# Reading the interface between a minibinder and a DUF2911 protein

The surface this binder covers is made mostly of loops, with a few strand residues and a touch of helix. It belongs to a bacterial DUF2911 domain-containing protein, of which the sequence shown may be a single domain.

Target sequence: MRRAVLIIAMSLLAPGALAQTGKPTLPRVPLSPRATEVIAVGTGQVQVEYSRPFAKGRKIFGGLVPWGTVWRTGANAATTLKTNVGLTLGDVAVPKGTYTLYTLPGEKSWKLIVNRQTGQWGTEYDPKMDVARIGMNVETRADALEAFTISFLPEDAFRGSLRISWEKLTVSVPYAFRQ

Starting minibinder, 94 residues: MTRRTFTITLPDATVELEADIADDALDGAEVVVITLRFTAPEAAERAARVERSVMLPGGQPRLTIDDGRTYHVYDAGLLPGARELELEIERIDD

Folding the sequences together gives this model.
């Protein structure tokens, strides 16, 4: 049962979050668990914090996530990029700071949207706060991916690709650290 | 199980679902996952609309129970068979 998994996790968690009495309180597991991805060079660091929906047998792209409409690119709280150094994403300079990531899925092309909103729920998109829309590379995956995943794939110490994968697609943009 | 009417306000519509919920599903917790169990075949499309809404921009959906309680809707999943909708919700404080 999923509650038995939480017992194992309780042995690793900070004690003050959930335990309030002599009877253990099992934490509720969110439908879309939180994850953090980090890539670093020296003291430079880029972090993406996001929630991971599962496919659960649903048709995702072209179904649950329609073409041509901005997508929250995750679940729950907005997908947040934090960087303590300047970046290039695609051909676009992104200064150090905190941003929300959205995407615009399309049958022919995808865009990564870098947005200056922070702290909002992922459905609360304000296009006036966009700082960039960046064309993405689109790849078809051999195996359908159950859990929505954001990852960094480094090519060398200072550059690589930021990848967003779910179901049968991986979309990506190159990243590079800037000084 | 308790049968209730769930009114879900989406950015572009309001949908209603009549569904069964476990008797203690809404007891006490700040954030919970509840399962709405419905039998009417036409409810499946309304539930699917709720599910799609949590993926797209337009504001956070809101759930109102027939006793007046309201919740933020964080996430939704329509389970295989299209008879059960899972919702992750948080009580809206007065």
């Amino acid at each position: 049962m999923r509650r038995a998994v939480l017992i194992i996790a309780m042995s690793l968690l900070a004690p003050g979050a959930l335990a309030q009495t002599g009877k253990p309180t099992l934490p509720r597991v969110p439908l879309s668990p939180r994850a953090t991805e980090v890539i670093a060079v020296g003291t430079g660091q880029v972090q993406v914090e996001y929630s991971r929906p599962f496919a659960k047998g649903r048709k995702i792209f072209g179904g649950l996530v329609p073409w041509g409409t901005v997508w929250r690119t995750g679940a729950n709280a907005a997908t947040t990029l934090k960087t303590n150094v300047g970046l290039t994403l695609g051909d676009v300079a992104v200064p150090k700071g905190t941003y929300t990531l959205y995407t615009l899925p399309g049958e022919k092309s995808w865009k990564l949207i870098v947005n200056r909103q922070t702290g909002q729920w992922g459905t609360e998109y304000d296009p006036k706060m966009d700082v960039a829309r960046i064309g993405m590379n689109v790849e078809t995956r051999a195996d359908a991916l159950e859990a929505f995943t954001i990852s960094f794939l480094p090519e060398d110490a200072f550059r690589g690709s930021l990848r967003i994968s779910w179901e049968k697609l991986t979309v990506s943009v190159p990243y590079a650290f800037r000084q | 199980m308790t049968r209730r009417t769930f009114t879900i306000t989406l950015p572009d519509a309001t949908v209603e679902l009549e569904a069964d919920i476990a008797d203690d599903a809404l007891d006490g917790a700040e954030v919970v996952v509840i399962t709405l169990r419905f039998t009417a075949p036409e409810a499946a499309e309304r539930a699917a609309r709720v599910e799609r809404s949590v993926m797209l921009p337009g504001g956070q959906p809101r759930l109102t129970i027939d006793d007046g309680r309201t919740y933020h809707v964080y996430d939704a999943g329509l389970l295989p068979g299209a008879r059960e909708l899972e919702l992750e919700i948080e009580r809206i404080d007065d």

All structures and binding outcomes here are predicted by computation, not measured. Every mutation is in the binder, and each mutant is compared with the baseline, the best design so far.

## The loop after the helix, and the last strand

What does P57D do? It is predicted to be tolerated, with no clear gain, so the baseline stays. Proline lies against target V70 and Y125, whereas aspartate hydrogen-bonds to target T123 through the backbone. Binder M55 loses some aromatic contacts and binder P80 reaches target K56, so gains and losses may cancel.

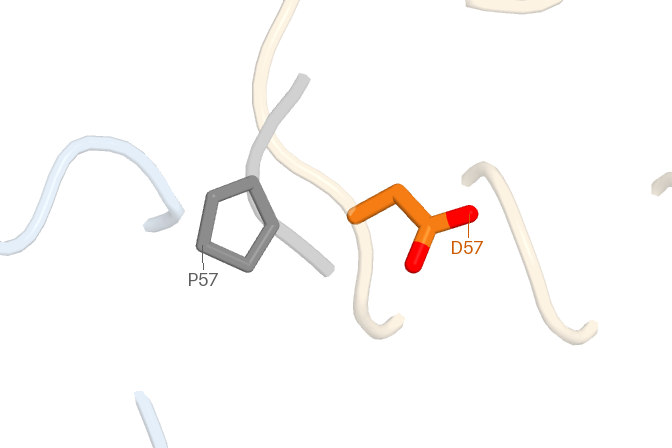
P57D, with the old binder laid onto the new pose: old side chain gray, new orange, and no target residue (blue in close-ups) near enough to draw. These views use one predicted model apiece and draw its polar contacts as dashes; the description keeps to bonds found in a majority of the models.

How does Q60R fare in the same loop? This mutant is predicted to bind more tightly and becomes the baseline. Both side chains touch target W121, so the contacts alone do not explain the gain; arginine may stack better against the ring.

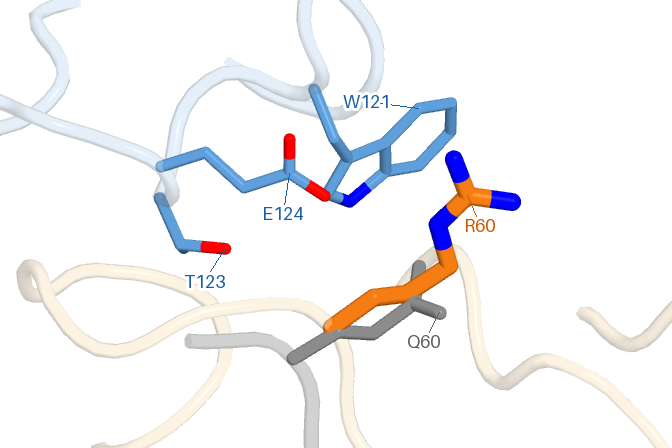
Q60R with target W121, T123 and E124.

What follows from E86D and E88Y in the last strand? The pair is predicted to be highly damaging and is dropped. In the baseline, E86 forms a salt bridge with target K56, E88 hydrogen-bonds to the backbone of target L31, and both lean on that leucine. The mutant cannot be placed reliably, and either change could be responsible.

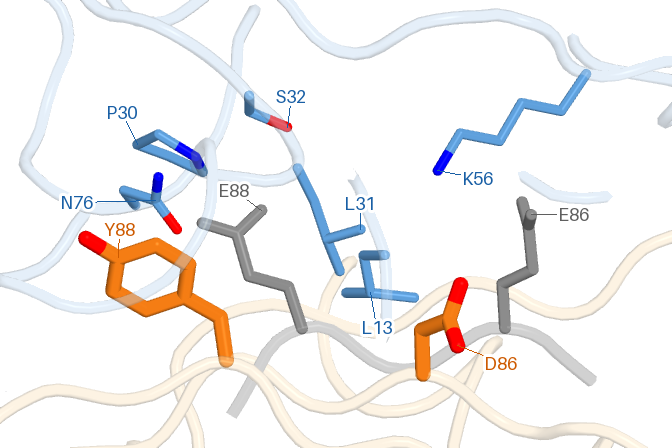
E88Y and E86D with target P30, L31, S32, K56 and N76.

## The helix and nearby loops

How do G28E, E51K and G59N act together? Predicted binding is far weaker, with no dependable pose, and none is kept. G28 has no steady contact, but E51 pairs with target R58 and G59 bonds to target T123 through the backbone. Lysine could repel that arginine, and asparagine could strain the loop.

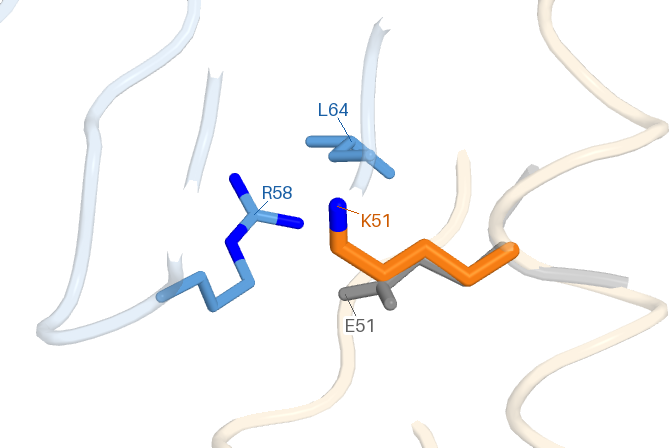
E51K, laid onto the earlier pose, with target R58 and L64.

What about M55Q with R60F? This mutant is predicted to bind more weakly and is set aside. Methionine nestles among target L64, W71 and W166; glutamine keeps L64 and hydrogen-bonds to W71 but loses W166. F60 still touches target W121. A polar amide plausibly suits the greasy pocket less well, though neither mutation is tested alone.

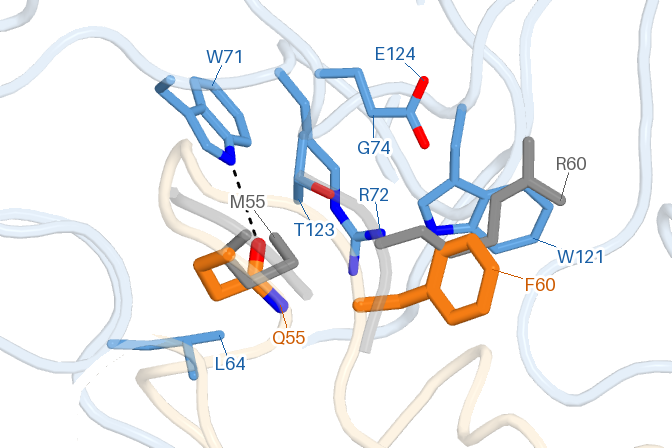
M55Q and R60F with target L64, W71, R72, W121 and T123.

Does L78I change anything? Predicted binding is about the same, and the baseline stands. Either loop side chain only grazes target R58. Binder L79 gains target K56 while binder M55 loses target W71.

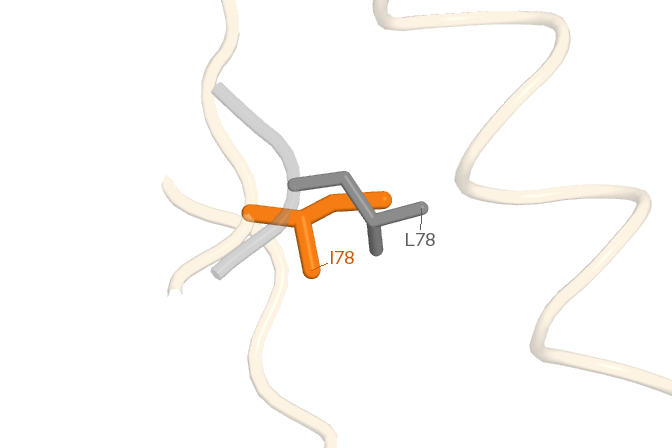
L78I, with no target residue near enough to draw.

Where do R52Y, V54F and E86D lead? They are predicted to be severely damaging and are discarded. In the helix, R52 only brushes target L64, while the backbone at V54 bonds to target R72. Aromatic rings might crowd this spot, and aspartate shortens the reach toward target K56, but without a trustworthy pose these remain guesses.

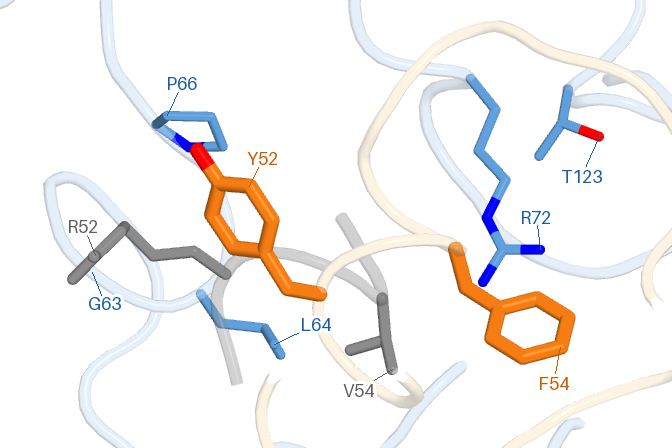
V54F and R52Y with target G63, L64, P66 and R72.

## The fifth strand and its surroundings

What happens with G77L? It is predicted to be advantageous and joins the baseline. Glycine hardly reaches target R58, whereas leucine rests against both K56 and R58 of the target. The long hydrocarbon stems of these basic residues probably offer it a nonpolar surface.

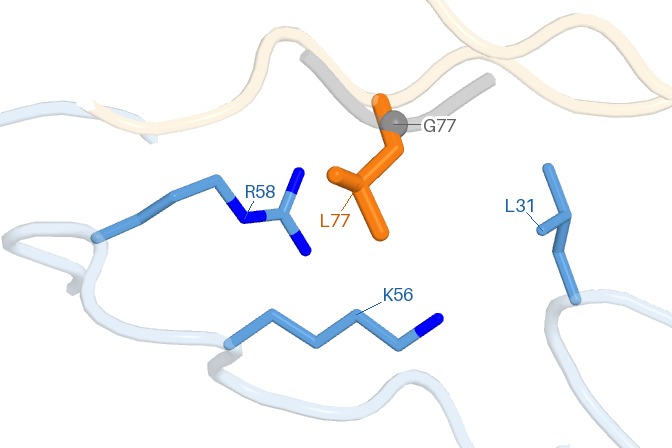
G77L with target L31, K56 and R58.

How does the combination of P11A, Y74F and R83N perform? It is predicted to bind more tightly, and all three carry forward. Loop positions 11 and 83 make no lasting target contact, and the ring at 74 meets target W121 with or without its hydroxyl. Binder P80 gains target R58 and binder E86 loses target L31, leaving no clear explanation.

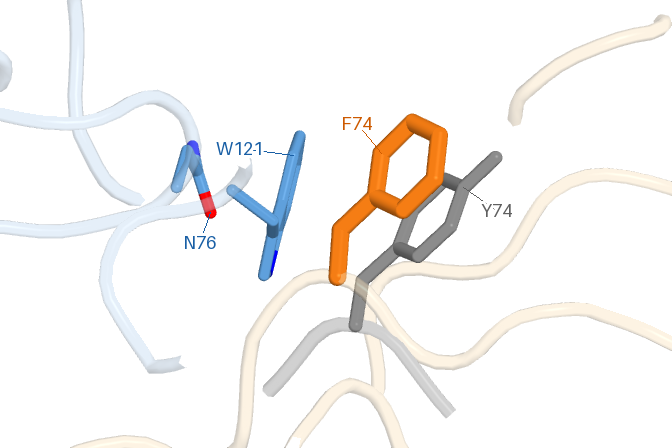
Y74F with target N76 and W121.

What is the effect of G59V with P80L? Binding is predicted to be much weaker, so the baseline holds. G59 bonds to target T123 through the backbone, and P80 sits against target G57 and R58; neither replacement keeps a steady contact. Binder M55 also loses its backbone bond to target R72. Both loops may rely on the distinctive backbone geometry of glycine and proline.

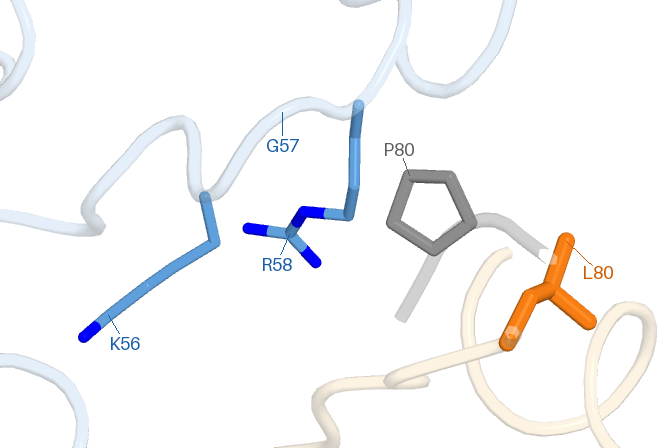
P80L with target K56, G57 and R58.

## The central loop and its flanking contacts

What comes of G58K and I65A? The pair is predicted to be advantageous and forms the next baseline. K58 only skims target T123 and E124, giving up glycine's backbone bond to T123, and strand position 65 makes no steady contact. However, binder M55, L56 and P57 gain target W166, T69 and W71, respectively, which suggests a better-seated loop.

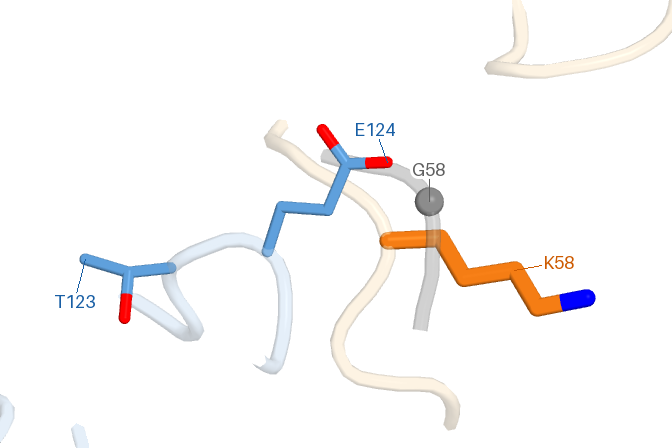
G58K with target T123 and E124.

And E51R, F74L and E88D? This mutant is predicted to bind far more weakly, lacks a credible pose and is dropped. It reverses the charge facing target R58, removes the ring beside target W121, and shortens the side chain that hydrogen-bonds to target L31 and N76. Any of these could contribute.

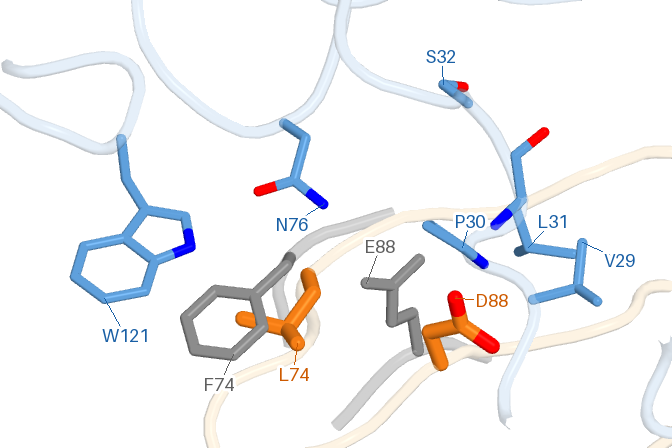
E88D and F74L, laid onto the earlier pose, with target P30, L31, N76 and W121.

How does P57S compare? It is predicted to be damaging, so proline stays. By now P57 touches target V70, W71, Y102 and Y125 and shares a backbone bond with Y125. Serine has only a backbone bond to target T123, the pose moves, and binder M55 loses target L64, W71 and R72. Proline has more contacts to lose than when P57D was tolerated, which may explain the difference.

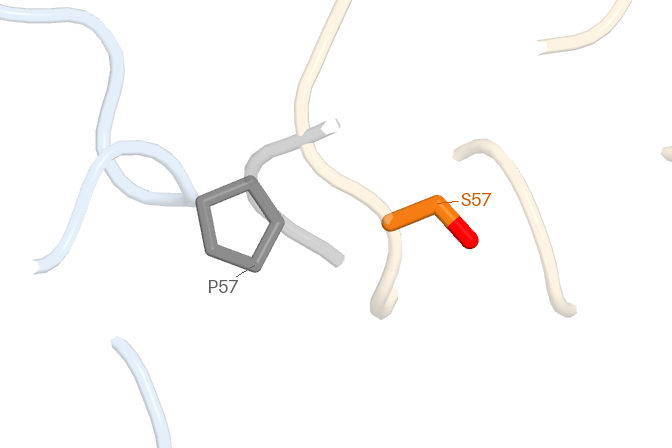
P57S, with the old binder laid onto the new pose and no target residue near enough to draw.

What do V31R and R60F bring? Tighter binding is predicted, and both enter the baseline. Loop position 31 stays peripheral, only glancing off target R28 and now N76. Position 60 trades target W121 for N76 and T123. That new seat may help, but R60F also appeared in the mutant predicted to be weaker with M55Q, and its own effect is unresolved.

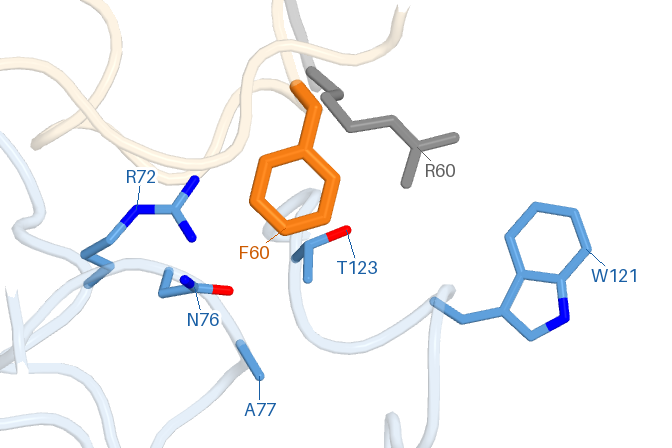
R60F with target R72, N76, A77, W121 and T123.

What results from L56M and E88G? Predicted binding weakens, and neither is retained. Methionine keeps target P66 and T69 and adds W71, but the backbone bonds from binder positions 55 and 56 to target R72 disappear. Glycine gives up the hydrogen bonds to target L31 and N76. The added packing apparently cannot offset these losses.

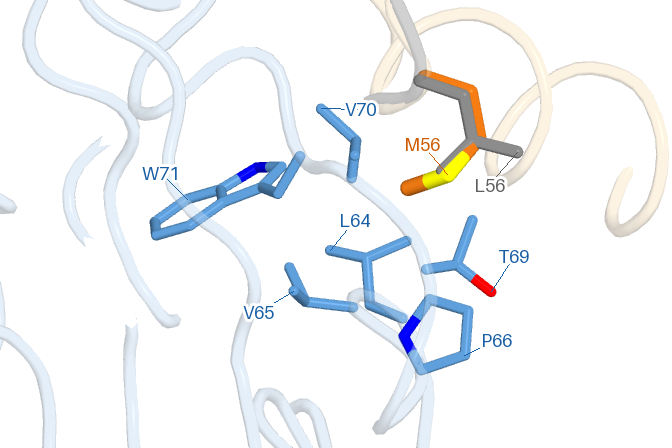
L56M with target P66, T69, V70 and W71.

How does P57S behave alongside E86L? The mutant is predicted to bind more weakly, leaving the baseline unchanged. L86 touches target L31 as glutamate does. Serine again abandons proline's aromatic neighbors, the pose moves, and binder M55 loses target W71 and W166. The resemblance to P57S alone points to serine as the likely cause.

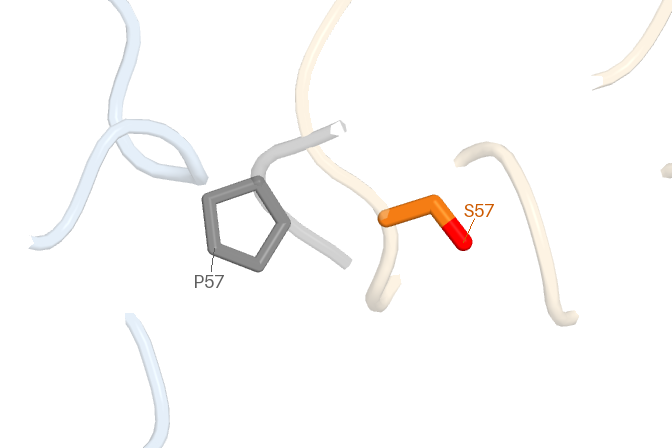
P57S, with the old binder laid onto the new pose and no target residue close enough to show.

## The whole interface

The best design is the baseline reached with V31R and R60F, which also carries P11A, G58K, I65A, Y74F, G77L and R83N. It is predicted to bind far more tightly than the start, with a confidently modelled interface.

Final sequence: MTRRTFTITLADATVELEADIADDALDGAERVVITLRFTAPEAAERAARVERSVMLPKGFPRLTADDGRTYHVFDALLLPGANELELEIERIDD

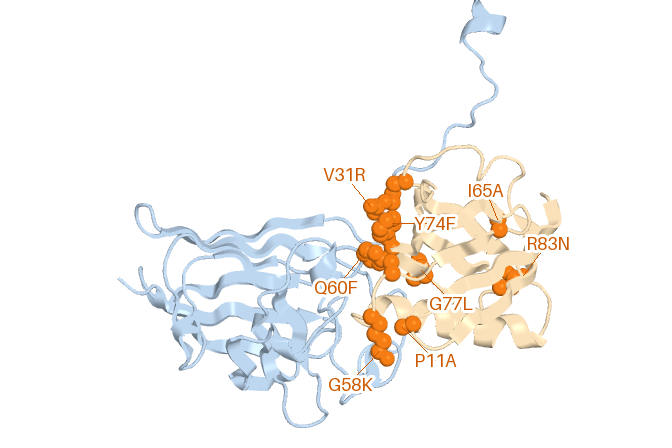
The final complex, target pale blue and binder pale orange, with side chains that differ from the start as orange spheres.

The predictions favor a nonpolar center: binder M55 among target L64, W71 and W166, binder L56 against target P66 and T69, and binder P57 among target V70, W71, Y102 and Y125. Backbone bonds to target R72, T123 and Y125 accompany this packing, with glycine preferred at binder position 59. At 60, arginine is favored over glutamine, and phenylalanine does well alongside V31R.

Around that center, they favor binder E51 opposite target R58, leucine at 77 along target K56 and R58, proline at 80, and a full-length glutamate at 88 reaching target L31 and N76. They argue against serine at 57 and, less certainly because these changes came in groups, against a positive charge at 51, a polar residue at 55, larger residues at 59, aspartate at 86 and replacing E88.